Mutating a helical minibinder against a carbohydrate binding domain

Our target is a carbohydrate binding domain-containing protein from Actinomycetes, possibly just one domain of it: MVNGGFEAGSTSGWSCQAGDRVVTSPVHSGSYALAGTPDNSTTAQCTQTVTVSPNTTYTLSAWVNGSYVYLGANAASGDVNTWTPGTNGTYQQLSLRLTTGATQTSLTLYIHGWYAQPTYYADDITLN

We start from this 63-residue minibinder: DFFKEIAELKKELIELVKELMDRGDKEMINKANKIMDRLFKVETERAKREMKKLVKELKKHKQ

Computed backbone of the complex, before any changes:
Amino acid sequence: MVNGGFEAGSTSGWSCQAGDRVVTSPVHSGSYALAGTPDNSTTAQCTQTVTVSPNTTYTLSAWVNGSYVYLGANAASGDVNTWTPGTNGTYQQLSLRLTTGATQTSLTLYIHGWYAQPTYYADDITLN
Amino acid sequence: DFFKEIAELKKELIELVKELMDRGDKEMINKANKIMDRLFKVETERAKREMKKLVKELKKHKQ
Repeated sequence: MVNGGFEAGSTSGWSCQAGDRVVTSPVHSGSYALAGTPDNSTTAQCTQTVTVSPNTTYTLSAWVNGSYVYLGANAASGDVNTWTPGTNGTYQQLSLRLTTGATQTSLTLYIHGWYAQPTYYADDITLN
Repeated sequence: DFFKEIAELKKELIELVKELMDRGDKEMINKANKIMDRLFKVETERAKREMKKLVKELKKHKQ
């Protein structure tokens, strides 16, 4: 995957809904982080589609700051995700393991907030 | 009136699912999210009926 830490200074490599932008504070590491502001009809989602190996277990991680923040991807069993109801104004890590399907060579991963919630932040998104 | 009803249903669904997230009810949250992702993109009579149905289901589950 590319630009998981947003150090390009933009959302380059990501497909984002309206309300997503790169900010210089708060950050988990480096100089930049993602900021997403949901509204009543969107979650301020960003996605990236990456090449993966079939039948392979990956760990998807992100550092997040906000309320009701989701990290997820499509796996052999369908959509897998993890979320936090809140991080109390600090960055906390979301992490999940996923296994790709027998013929799966691409993975679409996502980060998003929740409808009508304040701006969330995400940084250092990795797929290993 | 129609769009006001839809807005109120969206607001109610958002709050009901937040309560489920606070309790950690993963199965019902995942079901509701899938339905909401589909319905919140459209403002039709069918979507309104489905939102009402989901509100009813979530309230019953909450009890």

The site is rich in aromatic rings. The target presents Y68, Y70 and W83 on strands and W114 and Y115 in a loop, with polar residues such as S41, N81 and Q117 nearby. Such rings offer flat faces for packing and polar edges for hydrogen bonds.

The binder's first helix lays I14, V17, K18 and M21 across these rings, while its K10 and D22 hydrogen-bond to target S41 and Y68, respectively. Its second helix adds packing from I29, M36 and F40 and hydrogen bonds from N33 and D37. Every structure and outcome here is a computed prediction, untested by experiment. Each variant is made from, and compared with, the best design so far, which we call the incumbent.

We begin with I14->R, K26->E and I29->M, and the variant ranks lower. In the starting binder, I14 rests on target Y115 and I29 on target W83, which K26 grazes. The variant cannot be placed reliably, so we have no new contacts to examine.

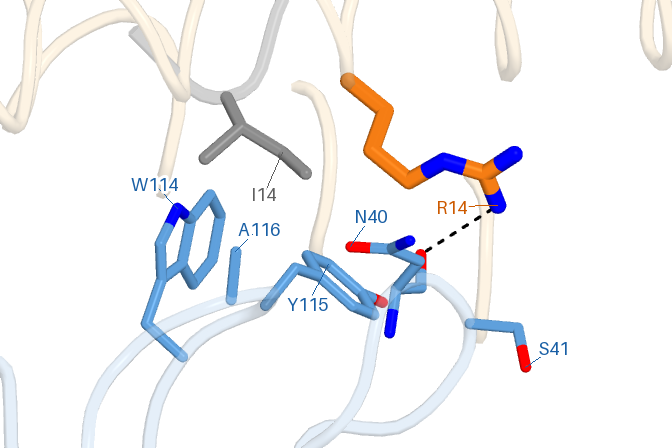
Binder I14->R near target S41, W114 and Y115, with the old side chain gray, the new one orange and target residues blue. Only one of the repeated predictions is pictured each time, with dashes for its possible hydrogen bonds; some don't hold up in repeat predictions, and the text doesn't count them.

Next, I14->L with M21->E is computed to be unfavorable, and its position is uncertain. Binder M21 normally sits among target Y68, Y70, W83 and W114. Burying a carboxylate there is probably costly, though the leucine may contribute too.

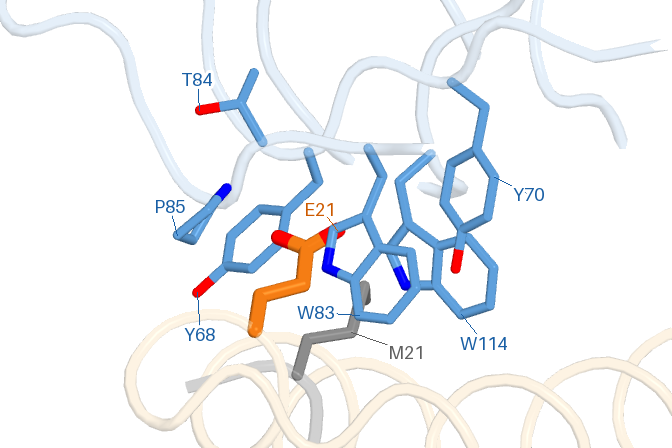
M21->E, laid onto the earlier pose, among target Y68, Y70, W83 and W114.

With V17->G and I29->T, predicted affinity is far higher. Binder T29 still leans on target W83, while G17 only brushes target W114, where valine used to pack. The binder's I14 backbone gains a hydrogen bond to W114 and its D22 now packs against target Y68, although K10 loses target S41 and M36 loses W114. Removing the valine may let the first helix settle closer, but neither mutation is tested alone. Both are carried forward.

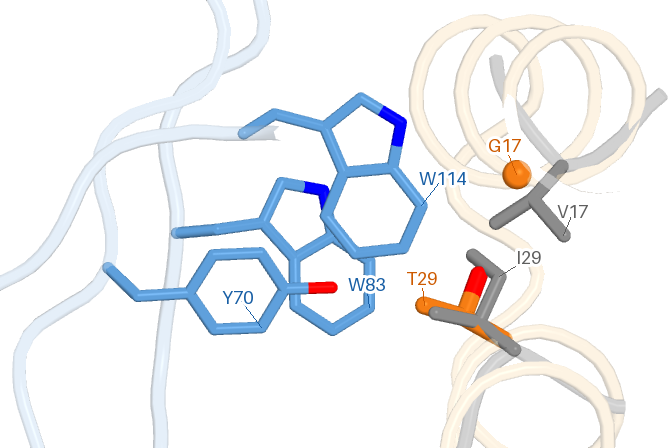
V17->G and I29->T beside target Y70, W83 and W114.

Now take K34->R in the second helix and K53->E in the third. The ranking is essentially unchanged, and the incumbent stays. Neither position holds a steady contact with the target, before or after.

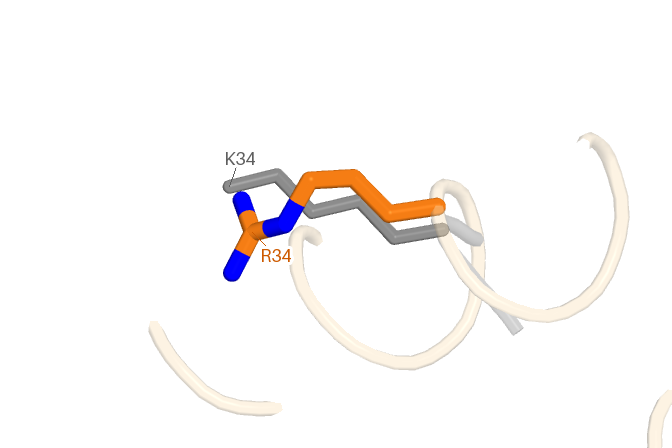
K34->R, with no target residue close enough to draw.

Combining I14->R with K18->Q ranks far lower and leaves no dependable pose. Binder I14 had packed against target Y115, and K18 against target Y68, W114 and Q117. Both replacements plausibly fit those rings less well.

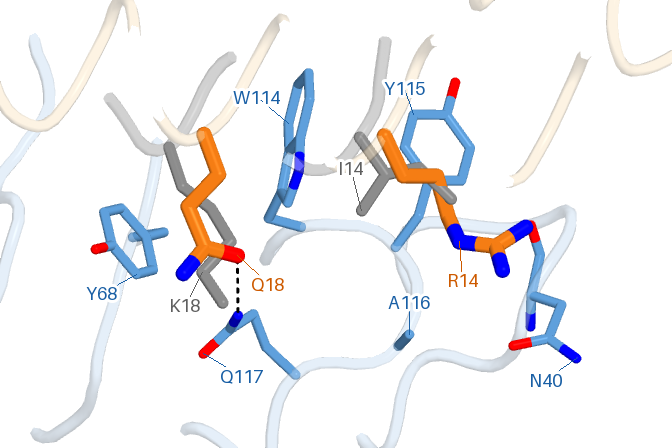
I14->R and K18->Q near target Y68, W114, Y115 and Q117.

The pair K18->H and T29->E is computed to be strongly unfavorable. Without a trustworthy placement we can only infer why: histidine lacks the flexible chain that lay along target Y68 and W114, and glutamate brings a charge to target W83.

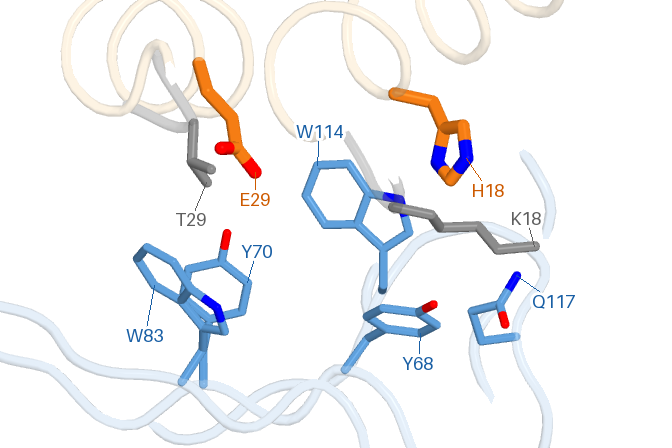
K18->H and T29->E, laid onto the earlier pose, with target Y68, W83 and W114.

For M21->A with M36->D, predicted affinity is much lower, and the complex is poorly defined. Alanine probably cannot fill the space binder M21 occupied among the target's rings, and aspartate replaces a nonpolar contact on target Y115 with a charged group.

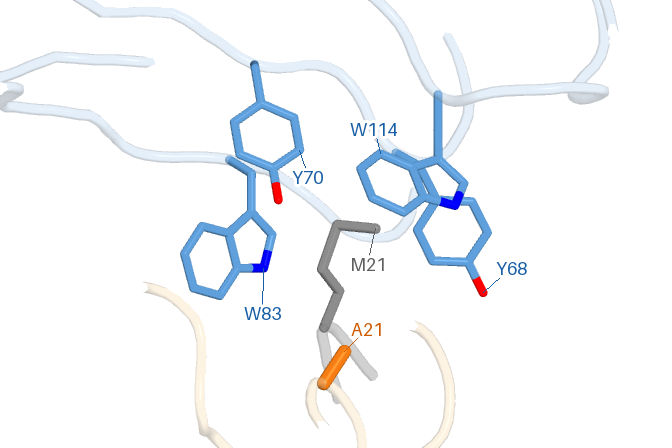
M21->A, laid onto the earlier pose, among target Y68, Y70, W83 and W114.

A variant carrying L13->I, K18->R and N30->D ranks far lower, with no clear docking position. Binder L13 only skimmed target W114, as N30 did target N81. K18 had more extensive contacts, which makes the arginine a suspect, though an unproven one.

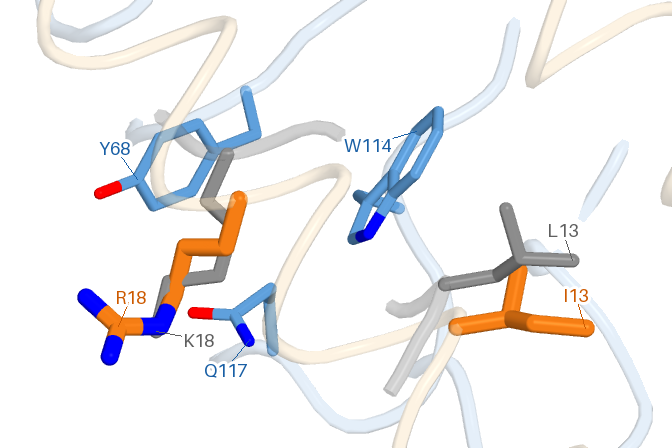
K18->R and L13->I near target Y68, W114 and Q117.

Then come D25->N, in a binder loop, and N30->M, which together are computed to be highly unfavorable. The old residues made only glancing contact with target W83 and N81, and the variant has no reliable pose. The contacts don't explain so large a drop.

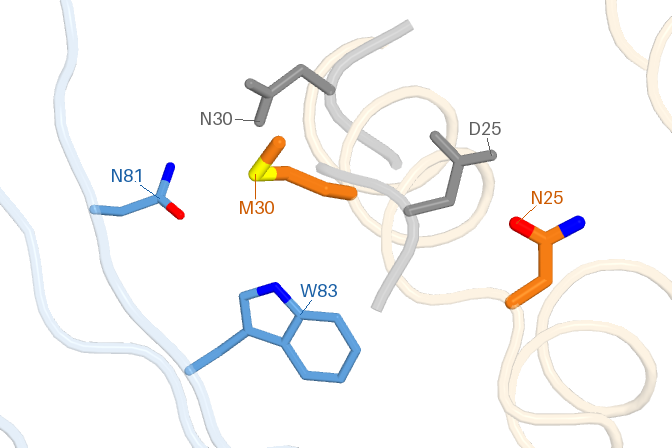
N30->M and D25->N beside target N81 and W83.

Predicted affinity is far lower with I14->K, N33->Y and M36->G, and the placement is doubtful. Binder N33 had hydrogen-bonded to target Y70 and rested on W114, where tyrosine may be too bulky. The other mutations remove hydrophobic partners of target Y115.

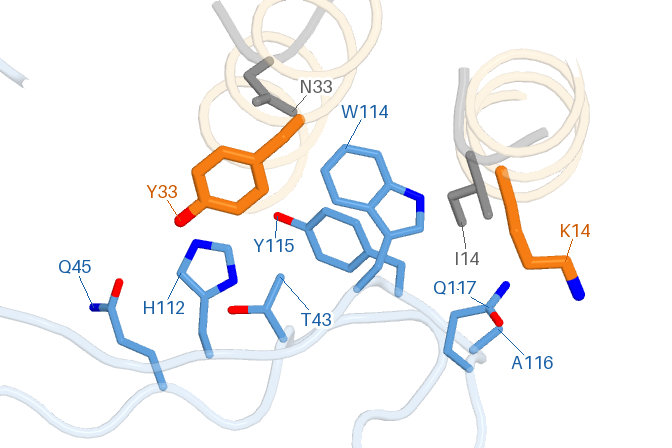
N33->Y and I14->K near target H112, W114 and Y115.

The combination N30->D, E43->K and K62->L ranks higher. Binder D30 forms a hydrogen bond to target N81, which the asparagine hardly reached, and a carboxylate is a good acceptor for an amide. Binder positions 43, in a loop, and 62, in the third helix, have no steady target contact in either form. The new bond is a plausible cause, but it isn't isolated, and D30 also appeared in an earlier variant that lost. All three mutations enter the incumbent.

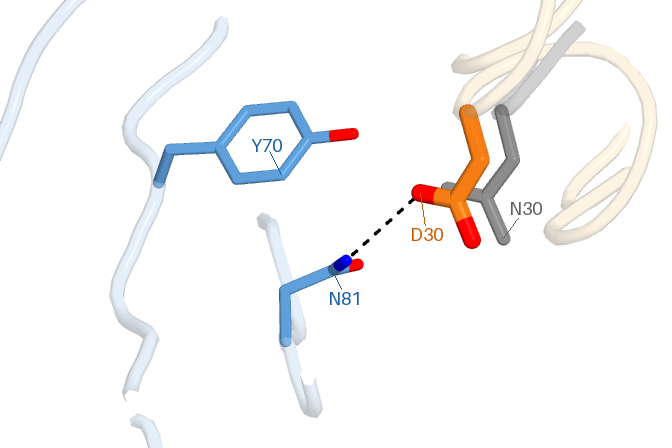
N30->D beside target Y70 and N81.

Adding E27->K in the second helix and V55->I in the third is computed to be favorable. Neither position engages the target steadily, before or after, yet binder K10 regains its hydrogen bond to target S41, and M36 its packing against target W114. The effect appears indirect, perhaps through how the helices sit together. We keep both.

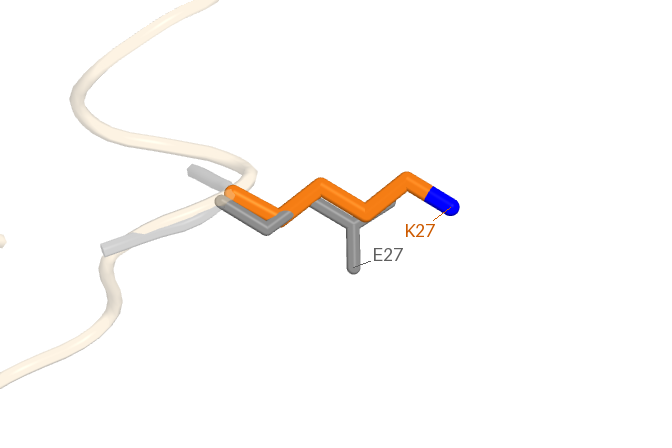
E27->K, with no target residue near enough to show.

With I14->R and D30->N, the design ranks far lower and cannot be docked with confidence. It gives up both the isoleucine on target Y115 and the aspartate bonded to target N81, and either loss could matter.

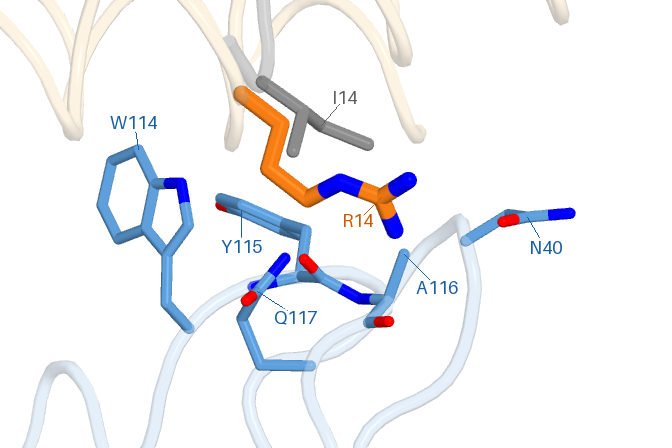
I14->R, laid onto the earlier pose, near target W114, Y115 and Q117.

I14->T with D22->E gives much lower predicted affinity. Binder T14 keeps the backbone hydrogen bond to target W114 and packs against both W114 and Y115. E22, however, loses the hydrogen bond to target Y68 and scarcely meets that ring, and binder K10 lets go of target S41. Since glutamate retains the charge, aspartate's shorter reach may be what suits this spot.

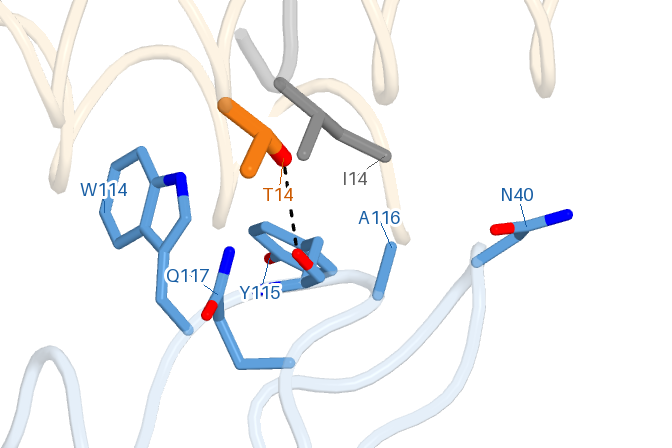
I14->T near target W114, Y115 and Q117.

Together, I14->P, K18->R and D22->N are computed to be very unfavorable, and no convincing pose emerges. Proline may distort the first helix just where its backbone bonds to target W114, while the other mutations alter side chains that meet target Y68.

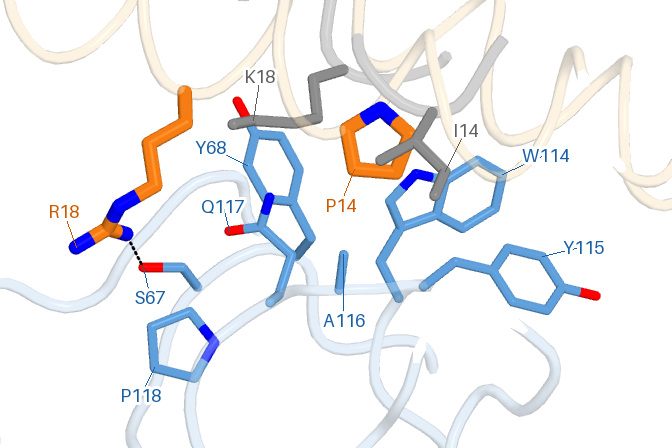
I14->P and K18->R near target Y68, W114, Y115 and Q117.

Consider G17->N with M36->G, which ranks far lower. Binder N17 hydrogen-bonds to target Y70 and packs against W114, while G36 trades methionine's packing for a backbone bond to target Y115. Binder L13 and T29 also gain contacts, with target W114 and Y70 respectively. But K10 loses target S41, K18 loses W114, and the M21 backbone loses its bond to target W83. The new contacts apparently fail to repay those displaced.

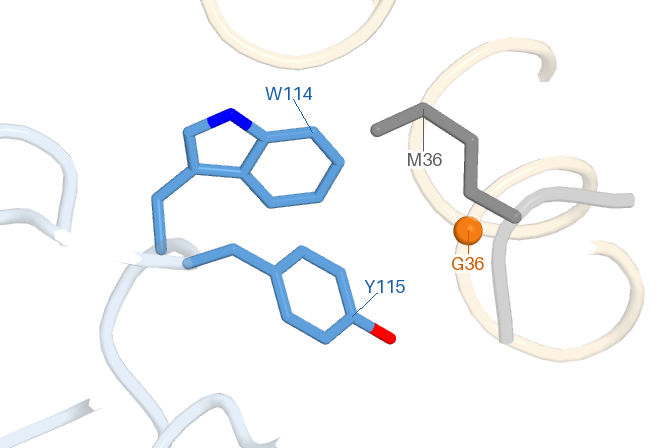
M36->G beside target W114 and Y115.

For K10->Q, K18->E and N33->D, predicted affinity is far lower, with the pose uncertain. The binder's hydrogen-bond partners for target S41 and Y70 both change, and the new carboxylates would probably lie uncomfortably near target W114.

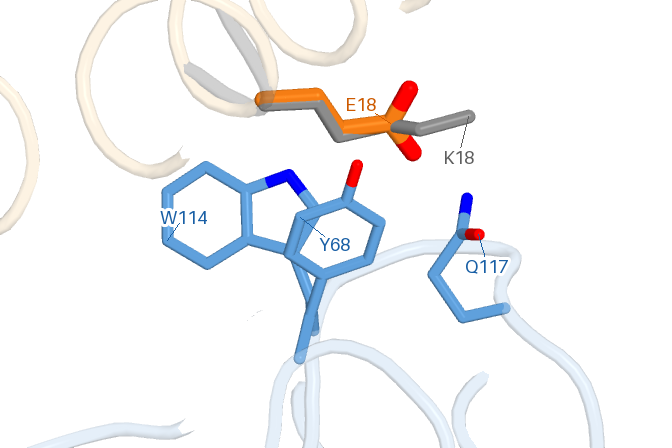
K18->E, laid onto the earlier pose, near target Y68, W114 and Q117.

Pairing D22->P with D30->T is computed to be strongly unfavorable, and the binder finds no dependable position. The aspartates that bonded to target Y68 and N81 are gone, and proline may also strain the first helix.

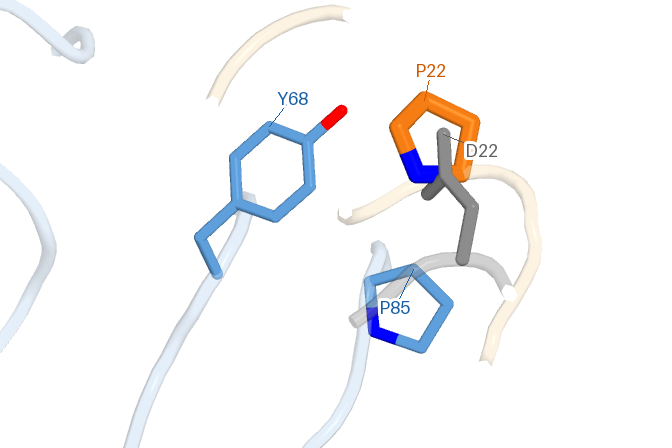
D22->P beside target Y68 and P85.

The variant with E15->Q, K18->L and D25->F ranks much lower and has no credible placement. Binder E15 had no steady target contact and D25 only grazed target W83. Losing lysine's fit along target Y68, W114 and Q117 is therefore a reasonable guess at the cause.

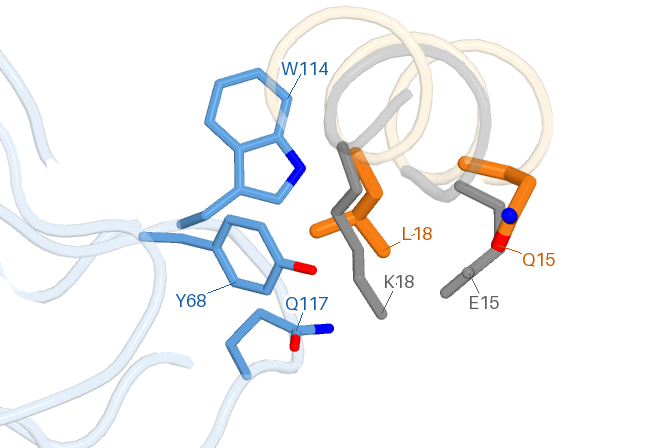
K18->L and E15->Q near target Y68, W114 and Q117.

The best design overall carries V17->G, E27->K, I29->T, N30->D, E43->K, V55->I and K62->L. It ranks far higher than the start, and its interface is predicted with confidence.

Here is its sequence: DFFKEIAELKKELIELGKELMDRGDKKMTDKANKIMDRLFKVKTERAKREMKKLIKELKKHLQ

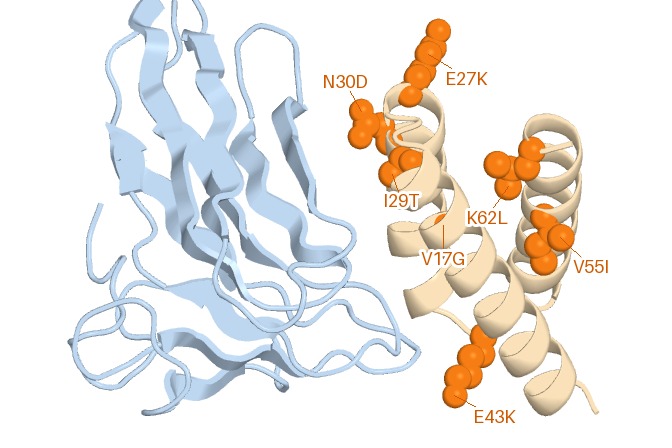
The whole final complex, with the target pale blue, the binder pale orange and side chains that differ from the start as orange spheres.

So what does this target want? The predictions favor a binder that covers its rings with hydrophobic side chains: M21 among target Y68, Y70, W83 and W114, and I14, M36 and F40 around target Y115. They favor the long chain of binder K18 along target Y68 and W114, and the small pair G17 and T29 facing target W114 and W83.

Around that core they favor well-placed hydrogen bonds, from binder D22 to target Y68, N33 to target Y70, K10 to target S41, and K26 and D30 to target N81. The binder's backbone at I14 and M21 also bonds to the target's tryptophans.

The predictions argue against charge at binder positions 14, 21 and 36, against shrinking the interface methionines, and against proline in the first helix. Every variant that replaces binder I14, K18, M21, D22, N33 or M36 ranks lower, even when the swap is conservative. Those mutations always come with others, so the evidence supports keeping this set together more firmly than it supports any one member.